# Side-chain replacements in a minibinder against an aminotransferase

This site on the aminotransferase poses a problem of mixed chemistry. It is a largely helical surface where small nonpolar side chains lie among carboxylates and arginines, so a partner has to cover the former without burying the latter unpaired. The binder has 73 residues and meets the site with two helices. All structures and outcomes here come from computation, and none has been measured.

Target sequence: MSSATGPGAAASGPRLPDFPWDSLAPHKATANAHPDGIVDLSVGTPVDPVPAKLQDALSAVAEVPGYPATHGTPALREAAVESLRRRYGITGLEPDAVLPTIGSKELVAWLPTLLGVRPGDVVAIPDLAYPTYEVGAKIAGAEVVRLAPGELPPAGTRLLWLNSPSNPTGRVLTADELGRMVRAAQDMGAVVASDECYLALGWDAEPVSVLHPSVGAARDGLLAVHSLSKSSNLAGYRAGFVTGGPALVARLLELRKHAGMIVPRPVQEAVTAALGDDEHVAAQRELYAARRAVLRPALESAGFTIEHSQAGLYLWSTRGEDAWATVEWLAQRGILAAPGTFYGPDGSRHVRIAMTATDERIATAAKRLGS

Starting binder: SDDDESLEIKRRIAENLTKEFEERRPRARARIRAVFARRGDSGDGAEAELQQALAKSEAEAKARLQKLIEWLL

A model of the two together, with the target as the first chain:
């Protein structure tokens, strides 16, 4: 069948990559059959309580009859700038260059389109990557190029995604590596978007924001994407923000006003409270550090090699076999993990093991791995 | 025996958990100090608040370590 040009081609929609999450269903059924229940380490969904302080902030603005501002409240924007300074040493950000988002995923998915990426343009992503970078590029009709670690984007790239700490590998890029990649992309006129949702969760390395002074990058053409899902247990609130080059943020704001991409006011208050409180983040970091300290030696004792995993919520792990064989091996032991093929072809011998389970479920996984 | 091997693995995990907890303490304290330093607050009230934050962080982290070891063993 010949392709229609113009509106007909748009009506058939872009070809999206398969997300074979349904393919886990048989393995999930196997893991669920374990007499003491499944330990599901396949998804990075928070399982710990939302801090009471954040729930209180949400509730305090229950009487809100008007539309919230797409740009967020001034207090939210100031809190974001101040938290980035306190937590990560980022200086010189303007509050007006902060834009709240409905979690990070919708921004990641729509960013290529919002930036005016067109069919035939190139979007460069990591070789092992959060699948939504590719999905968003495909929605815009772009060609996707996967970059090996340290590989620079090809000429003609319109958007470069960075992700440090990495989902799925937990790799951390140094300030020098970030600077080289950003400079190369900017020299060709590309926008750089750095997905920094795991910035608070360093283990073997201290993550560096692309916006940190040590990176030395010009902020024109640069965006940093943040989420409160993991550090503040706000996944259910859809709490995130983007910041960076003021001109880019202003353009995104105008488009989002028209598209109705507006964070509800009570969520904005919870975000503001979360950005003003460092204690709950430190407490959550300790939870994941302890769970990591249990899982890592348990996996190693069970014959896994754990690679990178310097930061973030995942242990990037291999038994030296096909990823799906490892998924089934774990499922027979009541443990579910995601095959590395979900993140790119180079993941065919790895599984991604999340640390987002309760202390009790993590201890149970360690016991099962020792059997 | 299989029971002896399982107990040995759990003991090694508990040892690693404790070792990594102790190794994290200096960095965890340094992070808290850095946050307070970047606030720019000064005086006796700020120092008291810092010492309270450090003590609270240590106590909560240690309590959690003990509970996790109990679940493991």
């Amino acid at each position: 069948m010949s392709s229609a040009t113009g509106p007909g081609a748009a009506a058939s929609g872009p070809r999206l990559p398969d997300f074979p999450w349904d393919s886990l269903a048989p393995h999930k059924a196997t893991a669920n059959a374990h007499p003491d229940g499944i330990v599901d380490l396949s998804v990075g969904t928070p399982v710990d309580p939302v801090p009471a302080k954040l729930q209180d902030a949400l509730s305090a603005v229950a009487e809100v009859p008007g539309y919230p501002a797409t740009h967020g409240t001034p207090a939210l924007r100031e809190a974001a700038v101040e938290s980035l300074r306190r937590r990560y040493g980022i200086t010189g950000l303007e509050p007006d260059a902060v834009l709240p988002t409905i979690g990070s995923k919708e921004l990641v998915a729509w960013l290529p389109t919002l930036l005016g990426v067109r069919p035939g343009d190139v979007v460069a992503i990591p070789d092992l990557a959060y699948p939504t970078y590719e999905v968003g590029a495909k929605i815009a009709g772009a060609e996707v190029v996967r970059l090996a670690p340290g590989e620079l984007p090809p000429a003609g790239t319109r958007l470069l995604w960075l992700n440090s700490p990495s989902n799925p590998t937990g790799r951390v890029l140094t300030a020098d590596e970030l600077g080289r990649m950003v400079r190369a992309a900017q020299d060709m006129g590309a926008v750089v978007a750095s997905d920094e949702c795991y910035l608070a969760l360093g283990w073997d390395a201290e993550p560096v924001s692309v916006l940190h002074p040590s990176v030395g990058a010009a902020r024109d053409g640069l965006l940093a994407v943040h989420s409160l899902s993991k550090s503040s247990n706000l996944a259910g609130y859809r709490a995130g923000f983007v910041t960076g080059g003021p001109a880019l943020v202003a353009r995104l704001l105008e488009l989002r006003k028209h598209a109705g991409m507006i964070v509800p006011r009570p969520v904005q208050e919870a975000v503001t409270a979360a950005l003003g409180d460092d204690e709950h983040v430190a407490a959550q970091r300790e939870l994941y550090a302890a769970r990591r300290a249990v899982l890592r030696p348990a996996l190693e004792s069970a014959g896994f090699t754990i690679e990178h995993s310097q930061a973030g919520l995942y242990l990037w792990s291999t038994r030296g076999e096909d990823a799906w064989a490892t998924v089934e091996w774990l499922a027979q032991r009541g443990i579910l993990a995601a095959p590395g093929t979900f993140y790119g072809p180079d993941g065919s011998r790895h599984v991604r093991i999340a640390m987002t389970a309760t202390d009790e479920r993590i201890a149970t996984a360690a016991k099962r791995l020792g059997s | 025996s299989d029971d002896d091997e399982s107990l040995e693995i759990k003991r090694r995990i508990a040892e690693n958990l404790t070792k990594e907890f102790e190794e994290r303490r200096p960095r965890a304290r340094a992070r808290i100090r850095a946050v307070f330093a970047r606030r720019g607050d000064s005086g006796d009230g700020a120092e008291a608040e810092l010492q309270q934050a450090l003590a609270k962080s240590e106590a909560e982290a240690k309590a959690r370590l003990q509970k996790l070891i109990e679940w493991l063993l």

Each variant is built on the best design so far, called the parent sequence, and compared with it.

## p.Leu68Lys

Our model suggests that p.Leu68Lys hinders recognition of the target. Leu68, on the binder's second helix, rests against target Ala290, Val294 and Asp359, whereas the lysine variant cannot be placed reliably. Burying a charge beside alanine and valine probably costs more than the nearby aspartate could repay. Leucine stays.

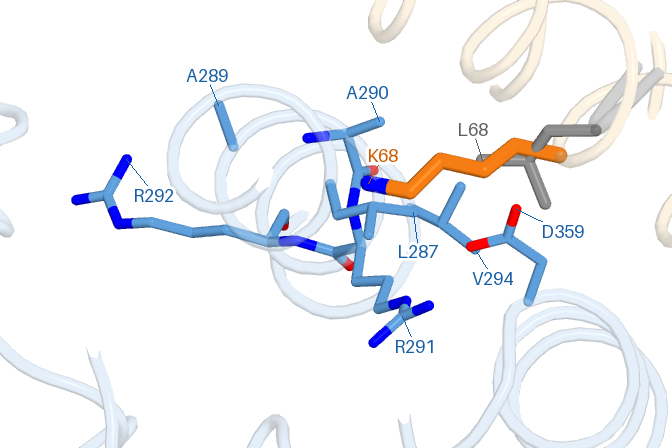
The p.Leu68Lys variant laid onto the parent's pose, with the old side chain gray, the new one orange and target residues, including Ala290, Val294 and Asp359, blue. Throughout, dashed lines are the polar contacts of just the one model drawn; the description keeps to bonds found in a majority of the models.

## p.Arg25Lys

With p.Arg25Lys in place, the binder is predicted to underperform the parent sequence. Arg25, on the first helix, forms a salt bridge with target Glu286. Lysine keeps the charge, but its shorter reach and single amino group may suit this setting less well. The variant yields no dependable complex in which to check that idea, and arginine is retained.

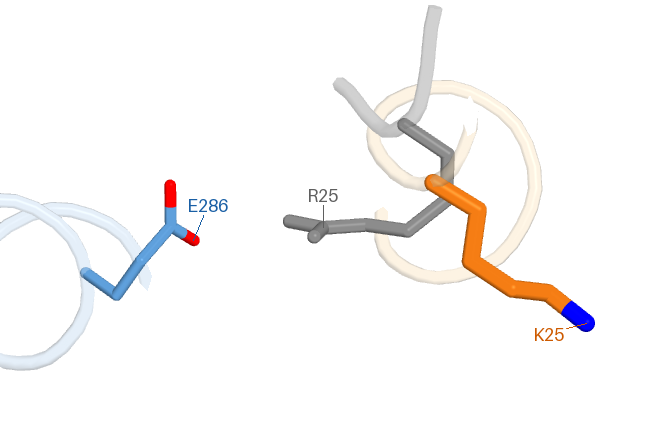
Binder replacement p.Arg25Lys beside target Glu286.

## p.Arg24Tyr

The computed effect of p.Arg24Tyr on binding is a large improvement. Arg24, on the first helix, pairs with target Glu286 and touches Ala289. Tyrosine gives up the salt bridge, keeps Ala289 and adds packing against target Trp203, so an aromatic ring seems a better partner for this nonpolar patch.

Elsewhere, binder Ser57 gains a hydrogen bond to target Glu286, while binder Arg27 and Arg64 pick up target Asp204 and Ala290, respectively. Binder Ile13, Asn16 and Leu17 lose some contacts. The variant becomes the parent sequence.

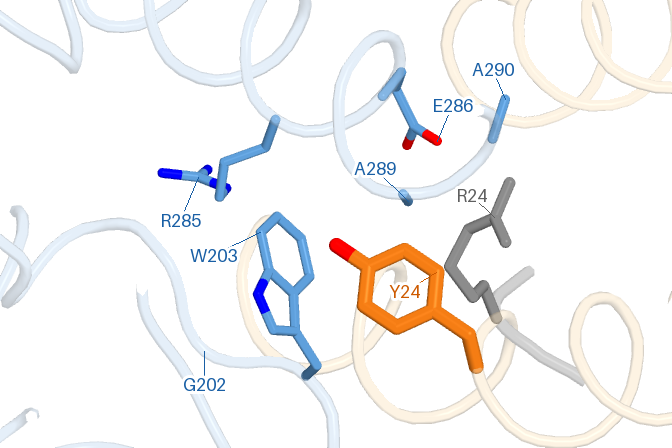
Binder replacement p.Arg24Tyr among target Trp203, Glu286 and Ala289.

## p.Glu60Arg

The model indicates that p.Glu60Arg enhances recognition. Glu60, on the second helix, has no lasting contact with the target, while arginine bridges to target Glu279 and Glu286 and lies against Ala283. Turning a negative charge positive beside these carboxylates is the likely benefit.

Binder Arg25 loses its own bridge to Glu286, so that pairing looks dispensable in this setting. Binder Phe21 and Leu72 gain packing on target Ala290 and Ala363, respectively. Arg60 is carried forward.

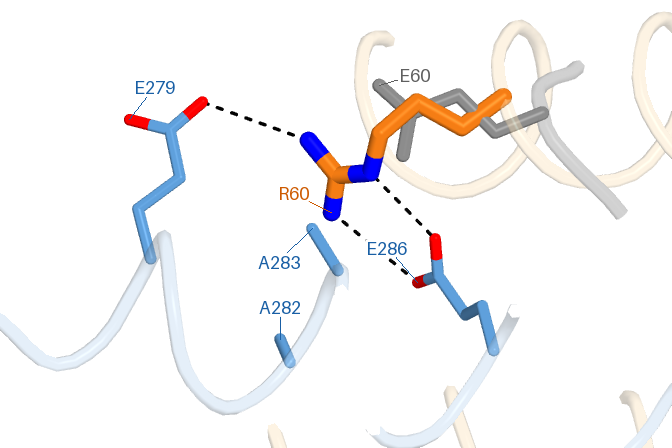
Binder replacement p.Glu60Arg with target Glu279, Ala283 and Glu286.

## p.Lys10Arg/p.Trp71Leu

Carrying p.Lys10Arg/p.Trp71Leu, the binder is expected to outbind the parent sequence. On the first helix, Lys10 has no steady partner in the parent, and arginine reaches target Lys367. On the second, Leu71 preserves tryptophan's packing against target Asp359 and Ala363 and its backbone hydrogen bond to Lys367, though the Glu360 contact is absent in this model. Binder Ile13 also gains target Ala298. Either replacement could account for the gain, and both are kept.

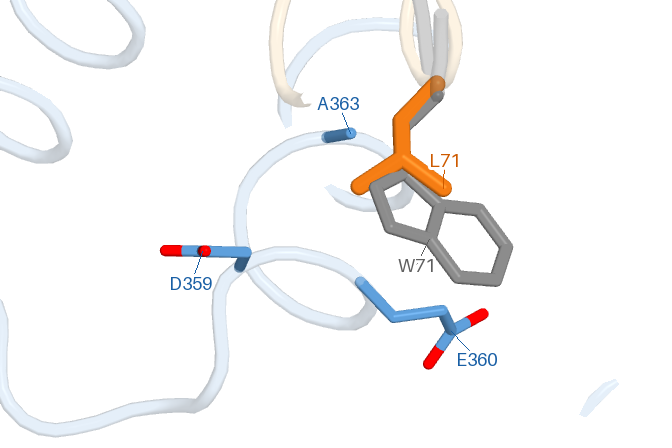
Binder replacement p.Trp71Leu against target Asp359, Glu360 and Ala363.

## p.Leu68Lys in the updated parent sequence

Judged against the present parent, the predicted effect of p.Leu68Lys is a large reduction in binding. Leucine still covers target Ala290, Val294 and Asp359, and lysine again leaves the binder without a credible placement. The gains made elsewhere apparently cannot offset a charge at this largely nonpolar spot, and the variant is dropped.

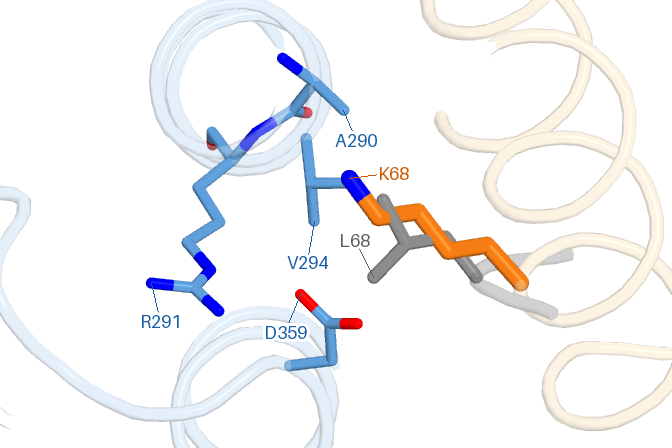
The p.Leu68Lys variant superposed on the parent's pose, near target Ala290, Arg291, Val294 and Asp359.

## p.Leu17Ala

Our model suggests that p.Leu17Ala improves recognition of the target. At this first-helix position, alanine touches target Ala293 and Val294 just as leucine does. New contacts appear along the helix: binder Ile13 with target Ser301, binder Phe21 with target Ala293, and binder Arg27 with target Ala205. The smaller side chain may let the helix settle more snugly. Ala17 joins the parent sequence.

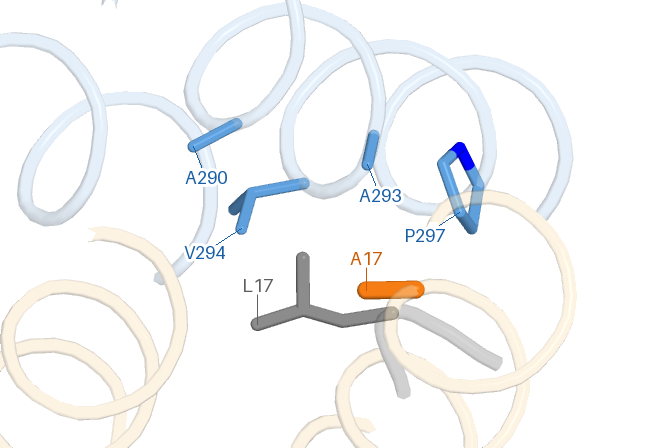
Binder replacement p.Leu17Ala facing target Ala293 and Val294.

## p.Val35Arg

With p.Val35Arg in place, the modelled binder roughly matches the parent sequence. Val35, on the first helix, contacts target Arg86 and Asp278. Arginine keeps both and adds salt bridges to target Asp278 and Glu279.

However, binder Arg39 and Lys56 lose their bridges to those same carboxylates, although Arg39 also escapes the like charge of target Arg86. This looks like an exchange of partners with little net gain, and valine stays.

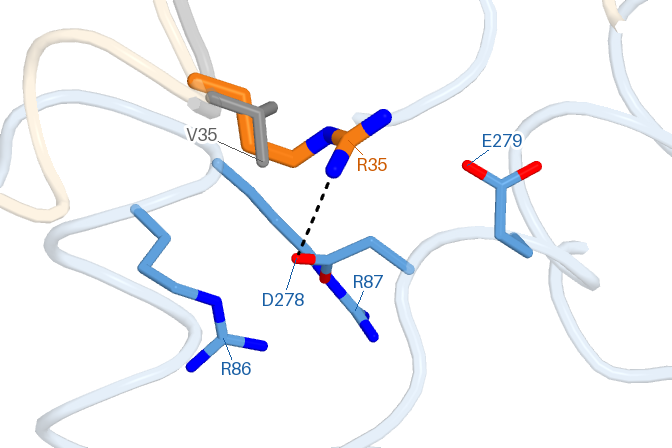
Binder replacement p.Val35Arg near target Arg86, Asp278 and Glu279.

## p.Lys67His

The predicted effect of p.Lys67His on binding is essentially neutral. Lys67, on the second helix, forms a salt bridge with target Asp359, while histidine simply leans against that residue. The ion pair may be worth little, as is common where water competes for the charges. The parent sequence is unchanged.

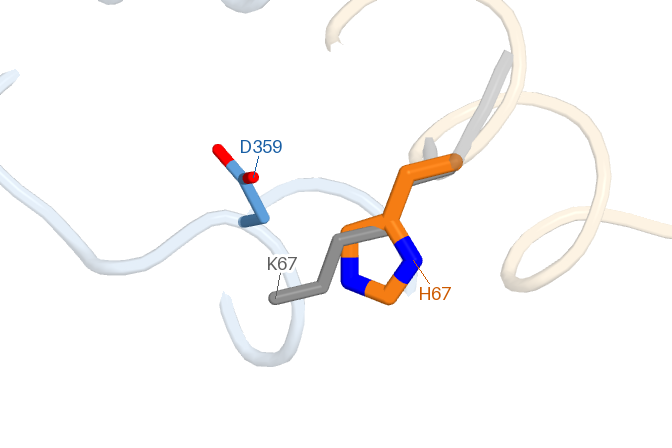
Binder replacement p.Lys67His beside target Asp359.

## p.Leu65Lys/p.Leu71Phe

The calculations suggest that p.Leu65Lys/p.Leu71Phe, both on the second helix, hinders recognition. Leu65 only grazes target Ala290 and Val294, and lysine makes no persistent contact. Phe71 reproduces what leucine does in this parent, packing on target Asp359, Glu360 and Ala363 with a backbone hydrogen bond to Lys367.

Binder Ala17 loses target Ala293, and binder Lys67 loses its salt bridge. A charge at position 65 could disturb nearby nonpolar packing, but neither replacement is tested alone. Neither is kept.

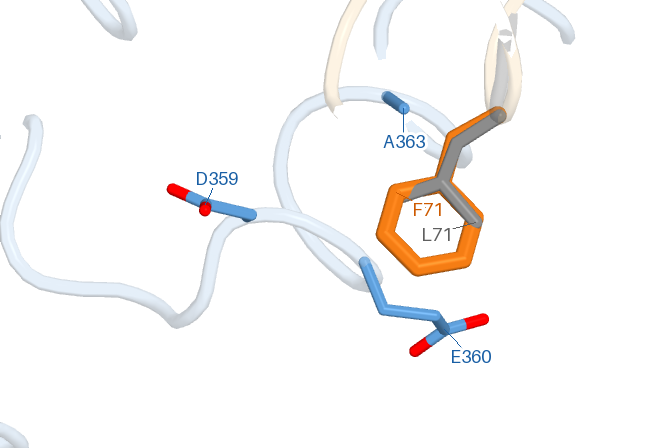
Binder replacement p.Leu71Phe against target Asp359, Glu360 and Ala363.

## p.Leu71Ala

With p.Leu71Ala, the design is predicted to bind about as well as the parent sequence. Alanine gives up leucine's packing on target Asp359 and Glu360 and merely brushes Ala363 and Lys367. Binder Glu20 gains packing on target Arg296.

Binder Ala17 and Lys67 lose the same contacts as in the preceding variant, so those losses alone are unlikely to explain that variant's decline. Bulk at position 71 seems optional, but with no gain from removing it, leucine remains.

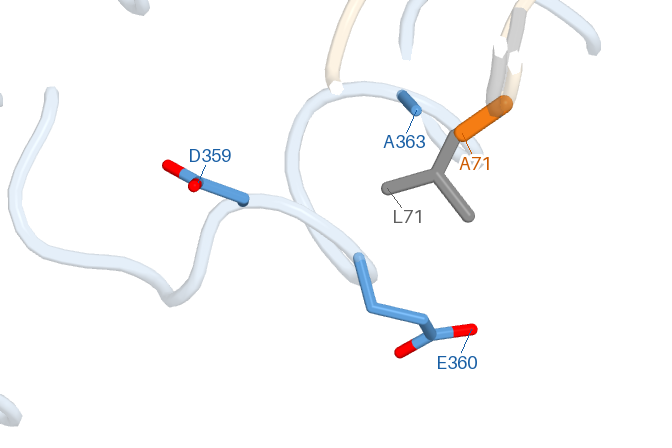
Binder replacement p.Leu71Ala with target Asp359, Glu360 and Ala363.

## p.Phe21Ile/p.Leu65Tyr

The computed effect of p.Phe21Ile/p.Leu65Tyr on binding is close to neutral. Phe21, on the first helix, spans target Ala289, Ala290 and Ala293, and isoleucine keeps the latter two. Tyr65, like leucine, stays at the margin, just reaching target Ala290. Binder Glu20 gains packing on target Ala293 and Arg296, while binder Leu72 loses target Lys367. These small shifts may balance, and the pair is not adopted.

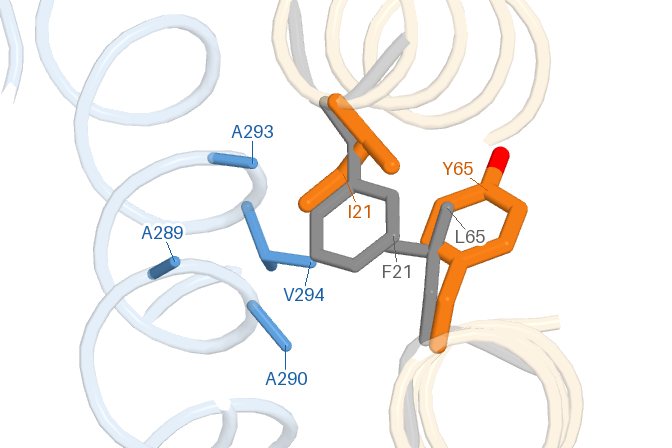
Binder replacements p.Phe21Ile/p.Leu65Tyr around target Ala289, Ala290, Ala293 and Val294.

## p.Phe21Ile

Our model suggests that p.Phe21Ile alone leaves recognition about the same. Here isoleucine holds target Ala289 and Ala293 and releases Ala290. Binder Glu20 again gains target Ala293 and Arg296, and binder Ile13 loses target Ser301. An aliphatic side chain apparently serves as well as the ring, which also implies that Tyr65 has little effect in the paired variant. Phenylalanine stays.

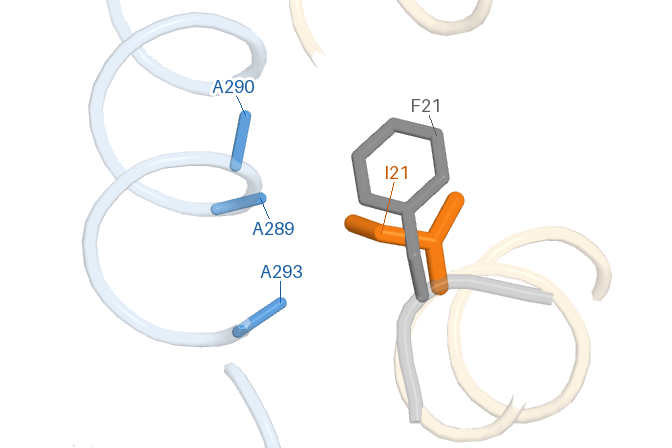
Binder replacement p.Phe21Ile over target Ala289, Ala290 and Ala293.

## The resulting design and what the target asks of a binder

The best design carries p.Lys10Arg/p.Leu17Ala/p.Arg24Tyr/p.Glu60Arg/p.Trp71Leu. Its interface is confidently modelled, and its predicted binding is far better than that of the starting binder.

Final sequence: SDDDESLEIRRRIAENATKEFEEYRPRARARIRAVFARRGDSGDGAEAELQQALAKSEARAKARLQKLIELLL

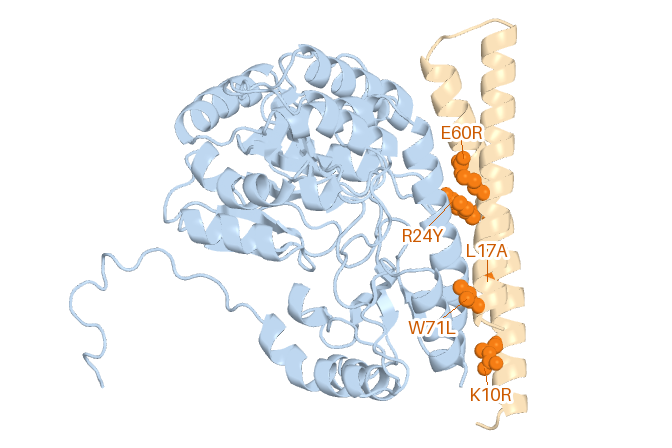
The whole final complex, with the target pale blue, the binder pale orange and side chains that differ from the start as orange spheres.

The predictions favor a nonpolar centre fitted to the target's alanine-rich helix. On the binder, that means leucine at 68 over target Ala290 and Val294, a small residue at 17, and phenylalanine or isoleucine at 21. Tyrosine at 24, against target Trp203 and Ala289, brings the largest predicted gain.

Around that centre, they favor arginine at 60, facing target Glu279 and Glu286. Binder Arg10 and Leu71 are favored as a pair, although position 71 also accepts alanine. An extra arginine at 35 adds little, apparently because its partners are already engaged, and the salt bridge from 67 seems expendable.

Above all, the predictions argue against lysine at 68. They also disfavor lysine at 25, at least in the starting binder, and the combination of Lys65 with Phe71.